Side-chain chemistry at an antibody interface with PqqD

An acidic, largely helical surface poses a chemical problem for a binder: its carboxylates need polar partners to replace the water they lose, while the nonpolar patches between them need a close fit. Such a site lies on PqqD, a pyrroloquinoline quinone biosynthesis protein from Paracoccus sanguinis, and the binder here is an antibody Fv. All structures and outcomes below are computational predictions about the interface, not measurements.

The target sequence is: MVPYLPRGVRLAADPVRDLRVLQAPERALQLDPVGEAILTSLDGRTLDEIVAELAARYDAPEAVILSDVAGFLDDLIARRMVFVRSA

The starting antibody is: VH: QVQLVQSGAEVKETGESLNISCKVSGNSLTSGYISWVRQMPGNGLEWMGRILPPFSIINYRPSFQGHVTISADKSTSTAYLQWRSLKASDTAMYYCARSSRLFGLSYTGGGPLDIWGQGTMVTVSS VL: EIVMTQSPLTLPVTPGAPASISCRSSQSLLGITGVNYLDWYLQKPGQSPQLLIYLGSNRYSGVPDRFSGSGSGTDFTLKISRVEAEDVGVYYCMQNYRGFDFGQGTRLEIK

Predicted complex (target, then binder):
């Protein structure tokens, strides 16, 4: 599967508060570095490719990466801030 | 390698307070959630709650909320499980366990408990 | 709270024989991403629990390949292809979708 940001949802900065946010038309979600790293990986890659790349980038066990990525994306899909499509 | 080292066994009486500890070695407390798991004598495992120390995010199983307090001290890389007033039913083995996060805030519930402490036996006589 | 039900509760096994442990959840553990939020742990006698299988079917580092996890949604199975003496202990499933809930445990014994 390929996760992606739907139209109208984007990464943004709040320079006043020095925060990164995921901006949707009627709300914004505050992000930490892990959330930002996951969302910047939504560039047409599959979930498996994202997990493999992040595990290598952070020199971390795939169990940790898979748990973080899947849980984060499942939450955002439930909020309709991330969509999925077939590769 | 990350290790979780717990404080030693405790023998207490009902009504006493208790603070048991779980020290994270090999990495700082910023490496993920620390969960507390109870195992009553002859029984299975029961998740009690967790803390994400960098952000002091704490979640409790509702049945333990108000009965125990979970906390952490970042300067000593130590998580704590505390009782103000012990009951005989608090007699159990208590484990701490890590569910790792790479960074910061968690956006979802849990992850696998990949590293466990050795356990702290607490015995409460009435 | 998600109720996790294991069967059998006690499993006597001849050395070298296969073993199978069932875990059922009161709610689906399947995320939209296709991940099942179900882990398996082994607690050997006198020891802390240890992670065996994470997120349905993924074997944790250092776990022998005779251990495998399968299933989806509400029904999960842990299999041991050939039981060894060191496999004795209590096996727990745990959901990590909405908080954490353990199954009641399955005690594996050598007969």
């Amino acid at each position: 599967m390929v996760p992606y940001l739907p139209r109208g949802v984007r990464l943004a900065a709040d320079p006043v508060r020095d925060l990164r946010v995921l901006q949707a038309p009627e709300r914004a979600l505050q992000l930490d570095p892990v959330g930002e790293a996951i969302l910047t990986s939504l560039d047409g890659r599959t979930l498996d490719e994202i997990v493999a790349e992040l595990a290598a980038r952070y020199d971390a066990p795939e169990a940790v990466i898979l748990s973080d990525v899947a849980g984060f994306l499942d939450d955002l899909i439930a909020r309709r801030m991330v969509f999925v499509r077939s590769a | 390698q990350v290790q979780l080292v717990q404080s030693g066994a405790e023998v207490k009486e009902t009504g006493e307070s208790l603070n048991i500890s779980c020290k994270v070695s090999g990495n700082s407390l910023t490496s993920g959630y620390i969960s507390w798991v109870r195992q009553m004598p002859g029984n299975g495992l029961e998740w009690m709650g967790r803390i994400l120390p960098p952000f002091s995010i704490i979640n409790y199983r509702p049945s333990f909320q108000g009965h125990v307090t979970i906390s952490a001290d970042k300067s000593t890389s130590t998580a704590y499980l505390q009782w103000r007033s012990l009951k005989a039913s608090d007699t159990a083995m208590y484990y701490c366990a890590r569910s790792s996060r790479l960074f910061g805030l968690s956006y979802t519930g849990g992850g696998p408990l990949d590293i466990w402490g050795q356990g702290t036996m607490v015995t409460v006589s009435s | 709270e998600i109720v996790m039900t294991q069967s059998p509760l006690t499993l006597p096994v001849t050395p070298g024989a296969p073993a199978s442990i069932s875990c059922r959840s009161s709610q689906s553990l399947l995320g939209i991403t296709g991940v099942n939020y179900l882990d398996w742990y082994l607690q050997k006698p006198g020891q802390s629990p240890q992670l065996l299988i994470y997120l349905g079917s993924n074997r944790y580092s250092g776990v022998p390949d005779r251990f495998s996890g399968s299933g989806s949604g509400t029904d999960f199975t842990l299999k041991i292809s050939r039981v060894e003496a060191e496999d004795v202990g209590v096996y727990y499933c745990m959901q990590n979708y909405r908080g954490f809930d353990f199954g009641q445990g399955t005690r594996l014994e050598i007969k």

Numbering runs sequentially along each chain. Antibody residues are labelled heavy-chain or light-chain, and each mutant is compared with the baseline, the best design so far.

The first swap is light-chain Tyr37→Ile, in CDR-L1. The tyrosine lies against the target's Ala70, Gly71 and Asp74, hydrogen bonding to the Asp74 side chain and the backbone of the other two. The predicted verdict is destabilizing, and the baseline stands. The mutant cannot be placed reliably, but isoleucine presumably suffers from having neither a flat ring nor a side-chain donor.

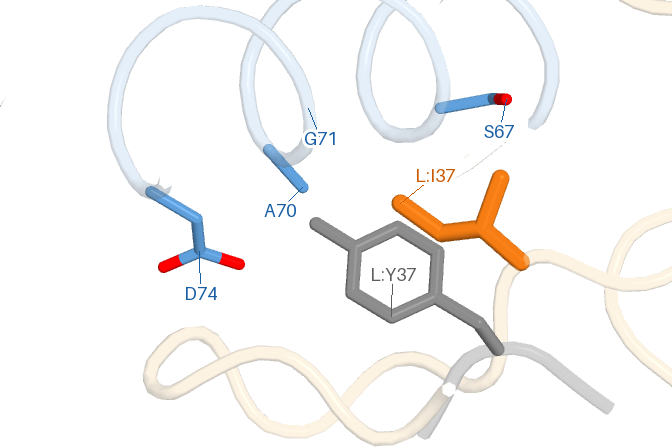
Light-chain Tyr37→Ile beside target Ala70, Gly71 and Asp74, with the old side chain gray, the new one orange and target residues blue. The close-ups each come from a single predicted structure, whose polar contacts are dashed; the text follows the consensus of the predictions, so the two can differ.

Heavy-chain Ser106→Arg replaces a CDR-H3 residue that has no steady contact with the target. Predicted binding improves, and the mutant becomes the baseline. The arginine hydrogen bonds to target Ser67 and forms a salt bridge with Asp68, suggesting that a long cationic side chain reaches partners that serine cannot.

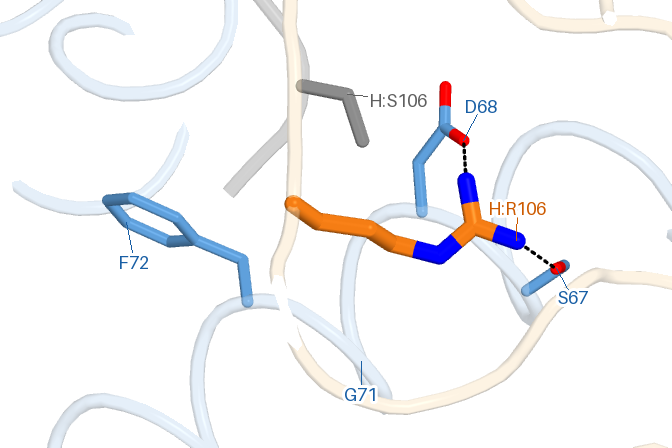
Heavy-chain Ser106→Arg with target Ser67, Asp68, Gly71 and Phe72.

Heavy-chain Pro112→Gly alters a CDR-H3 residue that only grazes target Ser67. The computed outcome is a large loss, so proline stays. No dependable pose emerges, and so slight a contact does not explain the result. Proline may restrain the loop where glycine lets it wander.

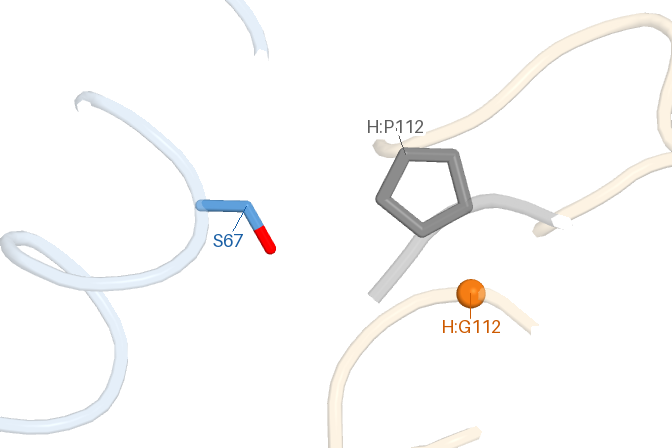
Heavy-chain Pro112→Gly near target Ser67.

Light-chain Val35→Leu lengthens a CDR-L1 side chain that rests on target Ala70. The mutant is predicted to bind more loosely than the baseline and is set aside. Its placement is uncertain, but the space against the helix may suit only a compact side chain.

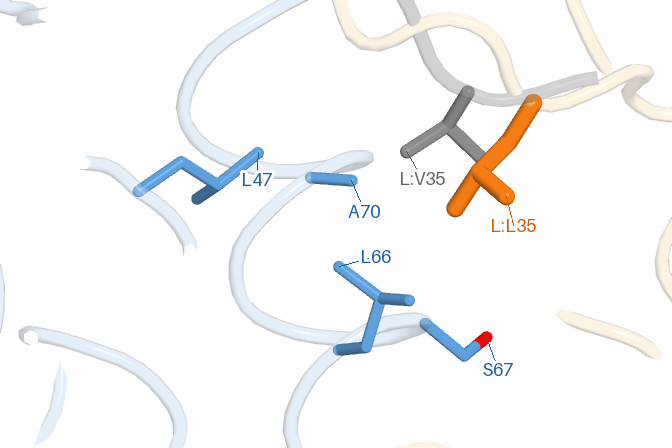
Light-chain Val35→Leu with target Leu47, Leu66, Ser67 and Ala70.

Light-chain Gly31→Ala adds a methyl group where CDR-L1 brushes target Asp74. The modelled effect is unfavorable, and glycine is retained. With no trustworthy pose, the cause is unclear, although the loop may need a backbone shape that glycine adopts more easily.

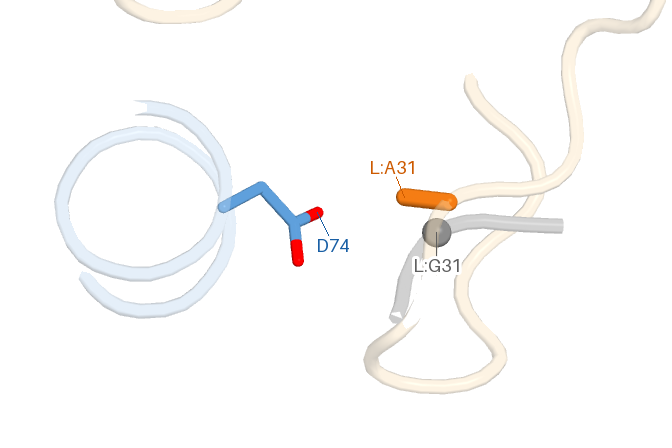
Light-chain Gly31→Ala near target Asp74.

The next mutant combines heavy-chain Tyr107→Phe + light-chain Tyr37→Met + light-chain Leu55→Gln. In the baseline, these residues respectively touch target Asp75, hydrogen bond to Ala70, Gly71 and Asp74, and lie against Leu66 and Ser67. The predicted verdict is strongly destabilizing, and all three swaps are discarded. The complex is not modelled with confidence. Removing hydroxyls near aspartates and making a nonpolar contact polar could each be costly, but their effects cannot be separated.

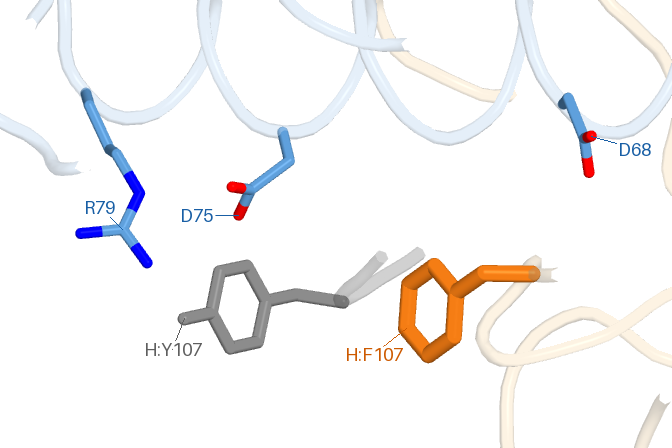
Heavy-chain Tyr107→Phe, laid onto the earlier design's pose, with target Asp68, Asp75 and Arg79.

Heavy-chain Leu102→Asp changes a CDR-H3 residue whose side chain meets target Tyr58 and Ile65 and whose backbone hydrogen bonds to Asp68. Predicted binding deteriorates sharply, leaving the baseline unchanged. No reliable arrangement is found, plausibly because a carboxylate would be buried among nonpolar groups and repelled by Asp68.

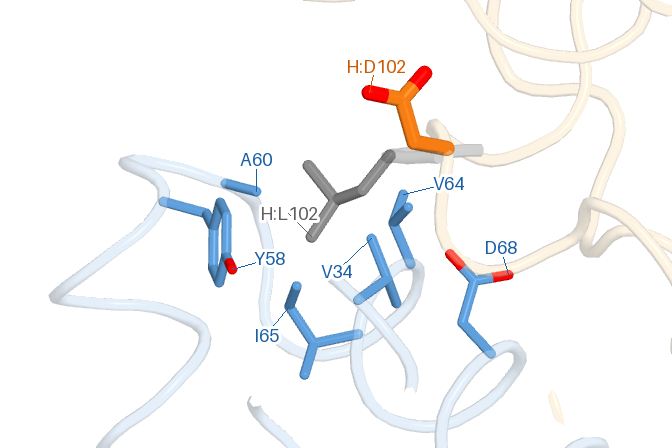
Heavy-chain Leu102→Asp with target Val34, Tyr58, Ile65 and Asp68.

Heavy-chain Thr30→Tyr enlarges a CDR-H1 residue with no persistent target contact. The computed outcome is a wash, and the swap is not carried forward. The tyrosine reaches target Ala60, but this peripheral contact apparently adds little.

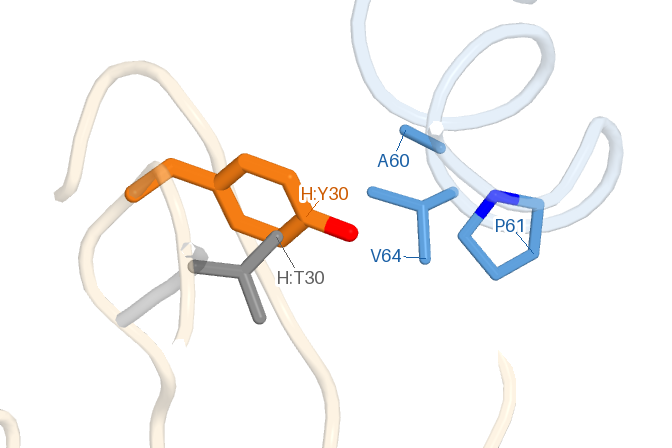
Heavy-chain Thr30→Tyr with target Ala60, Pro61 and Val64.

Light-chain Ile32→Asn concerns a CDR-L1 residue that touches target Ile77 and hydrogen bonds through its backbone to Asp74. The mutant is predicted to bind far more tightly and becomes the baseline. Asparagine keeps both interactions, settles against Asp74 and adds a hydrogen bond to that residue's backbone, while heavy-chain Tyr107 loses contact with target Asp75. A small amide probably suits this spot because it satisfies a polar group without giving up the nonpolar neighbour.

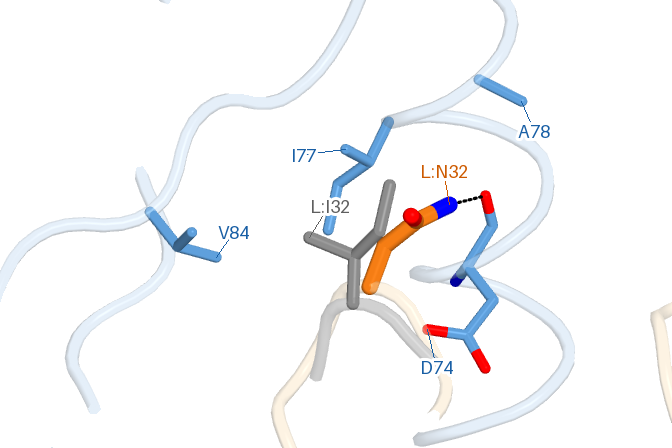
Light-chain Ile32→Asn with target Asp74, Ile77, Ala78 and Val84.

Heavy-chain Ser100→Arg replaces a small CDR-H3 residue lying against target Val64. The modelled effect is unfavorable, so serine remains. Arginine still touches Val64 but finds no salt bridge, so it likely brings bulk and charge to a nonpolar spot without compensation.

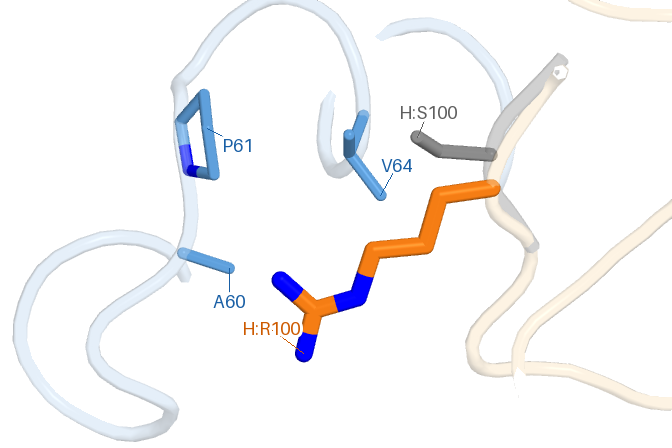
Heavy-chain Ser100→Arg with target Ala60, Pro61 and Val64.

Another mutant joins heavy-chain Leu105→Arg + heavy-chain Gly109→Ala + light-chain Tyr37→Trp. The leucine skims target Asp32, the glycine has no stable contact, and the tyrosine hydrogen bonds to Ala70, Gly71 and Asp74. The predicted verdict is stabilizing, and all three swaps enter the baseline. The arginine lies along target Leu29 and hydrogen bonds to the Gln30 backbone, while the alanine makes no lasting contact. The tryptophan gives up the bonds to the helix backbone but covers Ser67, Ala70 and Gly71 and still bonds to Asp74.

Elsewhere, heavy-chain Phe103 gains contact with target Gly35 and Asp68, heavy-chain Thr108 leaves Gly71, and light-chain Thr33 loses some of its hold on Asp74. No single swap can take the credit, although tryptophan shares with tyrosine the ring and donor that isoleucine and methionine lack.

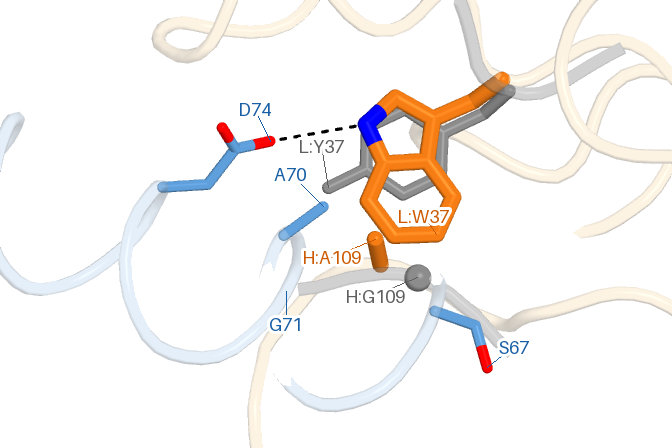
Light-chain Tyr37→Trp and heavy-chain Gly109→Ala with target Ser67, Ala70, Gly71 and Asp74.

Heavy-chain Arg106→Thr + light-chain Tyr54→Arg + light-chain Tyr60→Arg spans CDR-H3, the framework and CDR-L2. By now heavy-chain Arg106 only grazes target Asp75. Light-chain Tyr54 covers Glu62, Ala63 and Leu66 and bonds to the Ala63 backbone, and light-chain Tyr60 also touches Ala63. Predicted binding deteriorates greatly, and none of the swaps is kept. Of the new side chains, only light-chain Arg54 holds a contact, with Ala63. Light-chain Thr33 recovers its hold on Asp74, but heavy-chain Tyr107 loses hydrogen bonds to Ser67 and Asp68. Lost aromatic cover may contribute, though the swaps are not tested separately.

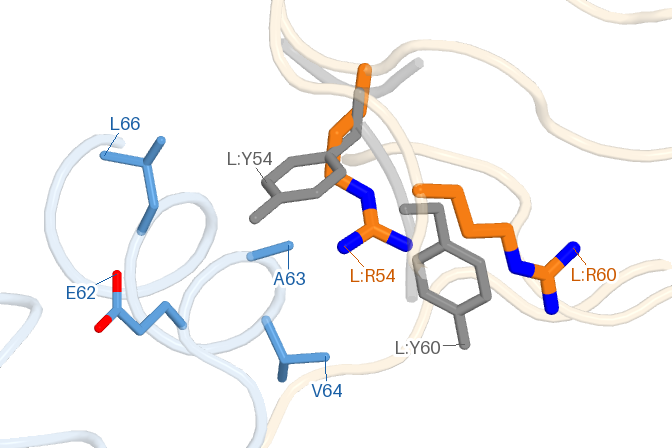
Light-chain Tyr54→Arg and Tyr60→Arg with target Glu62, Ala63, Val64 and Leu66.

Heavy-chain Ser100→Arg returns on the current baseline, where the serine only lightly touches target Val64 and Ser67. The computed outcome is a large loss, and serine again stays. Arginine once more meets Val64 without an acidic partner. This fits the earlier inference, but the contacts do not explain why the penalty is greater.

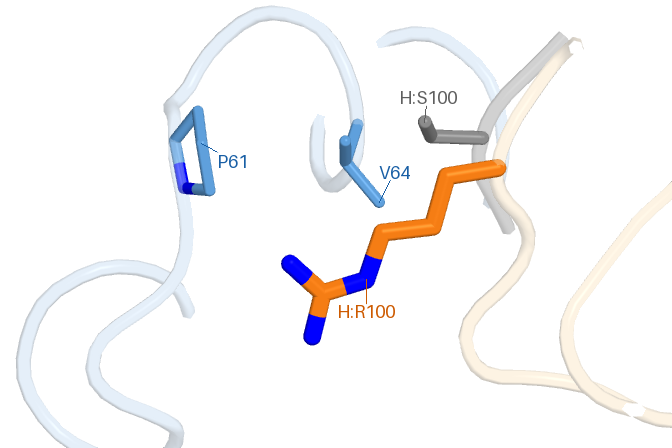
Heavy-chain Ser100→Arg with target Pro61 and Val64.

Heavy-chain Phe103→Asn changes a CDR-H3 residue nestled among target Asp32, Val34, Gly35, Asp68 and Phe72, with its backbone bonded to Asp68. The mutant is predicted to bind far more loosely and is dropped. Asparagine retains only Val34, and although heavy-chain Ser100 moves against Val64, heavy-chain Thr108 loses its hydrogen bonds to Asp75. A short polar side chain probably cannot anchor the loop in this partly hydrophobic pocket.

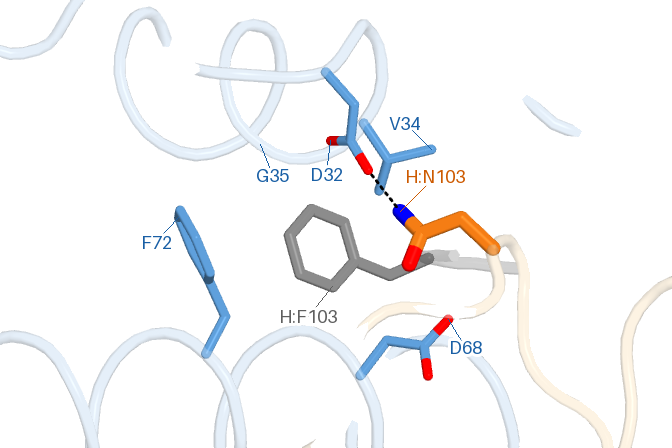
Heavy-chain Phe103→Asn with target Asp32, Val34, Gly35, Asp68 and Phe72.

Heavy-chain Phe103→Leu replaces the same ring, with the same starting contacts. The modelled effect is favorable, and the mutant becomes the baseline. Leucine gives up target Asp32 and Gly35 but keeps Val34, Phe72 and Asp68, including the backbone hydrogen bond, and heavy-chain Tyr107 gains a bond to Ser67. The pocket seems to need hydrophobicity rather than aromaticity, and the smaller side chain may let the loop seat better.

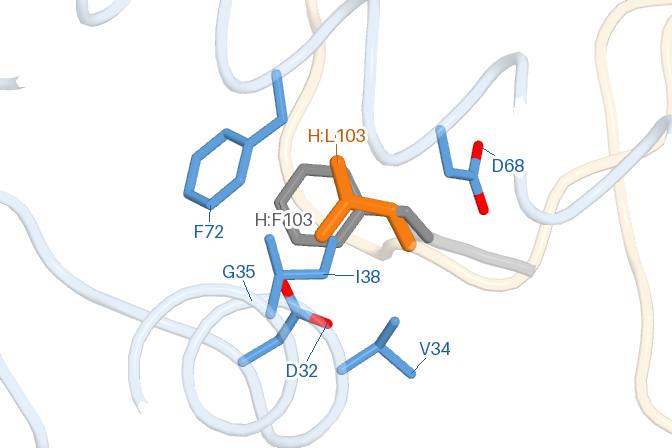
Heavy-chain Phe103→Leu with target Val34, Ile38, Asp68 and Phe72.

This mutant is the best design overall, with a confidently modelled interface and predicted binding far better than at the start. It carries heavy-chain Phe103→Leu + Leu105→Arg + Ser106→Arg + Gly109→Ala and light-chain Ile32→Asn + Tyr37→Trp.

Its sequence is: VH: QVQLVQSGAEVKETGESLNISCKVSGNSLTSGYISWVRQMPGNGLEWMGRILPPFSIINYRPSFQGHVTISADKSTSTAYLQWRSLKASDTAMYYCARSSRLLGRRYTAGGPLDIWGQGTMVTVSS VL: EIVMTQSPLTLPVTPGAPASISCRSSQSLLGNTGVNWLDWYLQKPGQSPQLLIYLGSNRYSGVPDRFSGSGSGTDFTLKISRVEAEDVGVYYCMQNYRGFDFGQGTRLEIK

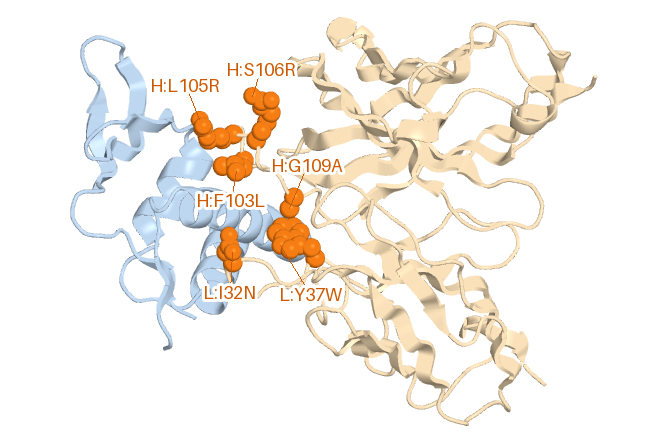
The whole final complex, with the target pale blue, the binder pale orange and side chains that differ from the start as orange spheres.

For this target, the predictions favor hydrophobic side chains at heavy-chain 102 and 103, against Val34, Tyr58 and Phe72, with their backbones bonded to Asp68. Polar partners serve the rest of the acidic helix: heavy-chain Tyr107 at Ser67 and Asp68, heavy-chain Thr108 at Asp75, and at Asp74 a small amide at light-chain 32 and an aromatic donor at light-chain 37. Compact light-chain Val35 meets Ala70, while light-chain Tyr54, Leu55 and Tyr60 cover the stretch from Glu62 to Ser67.

Positive charge is favored only selectively. Heavy-chain Arg106 helps when introduced, though its salt bridge does not persist, and heavy-chain Arg105 bonds to the Gln30 backbone but sits near the like charge of Arg79. The predictions disfavor arginine at heavy-chain 100, short polar or acidic residues in the hydrophobic pocket, a longer side chain at light-chain 35, and the tested replacements of heavy-chain Pro112 and light-chain Gly31, which probably shape their loops.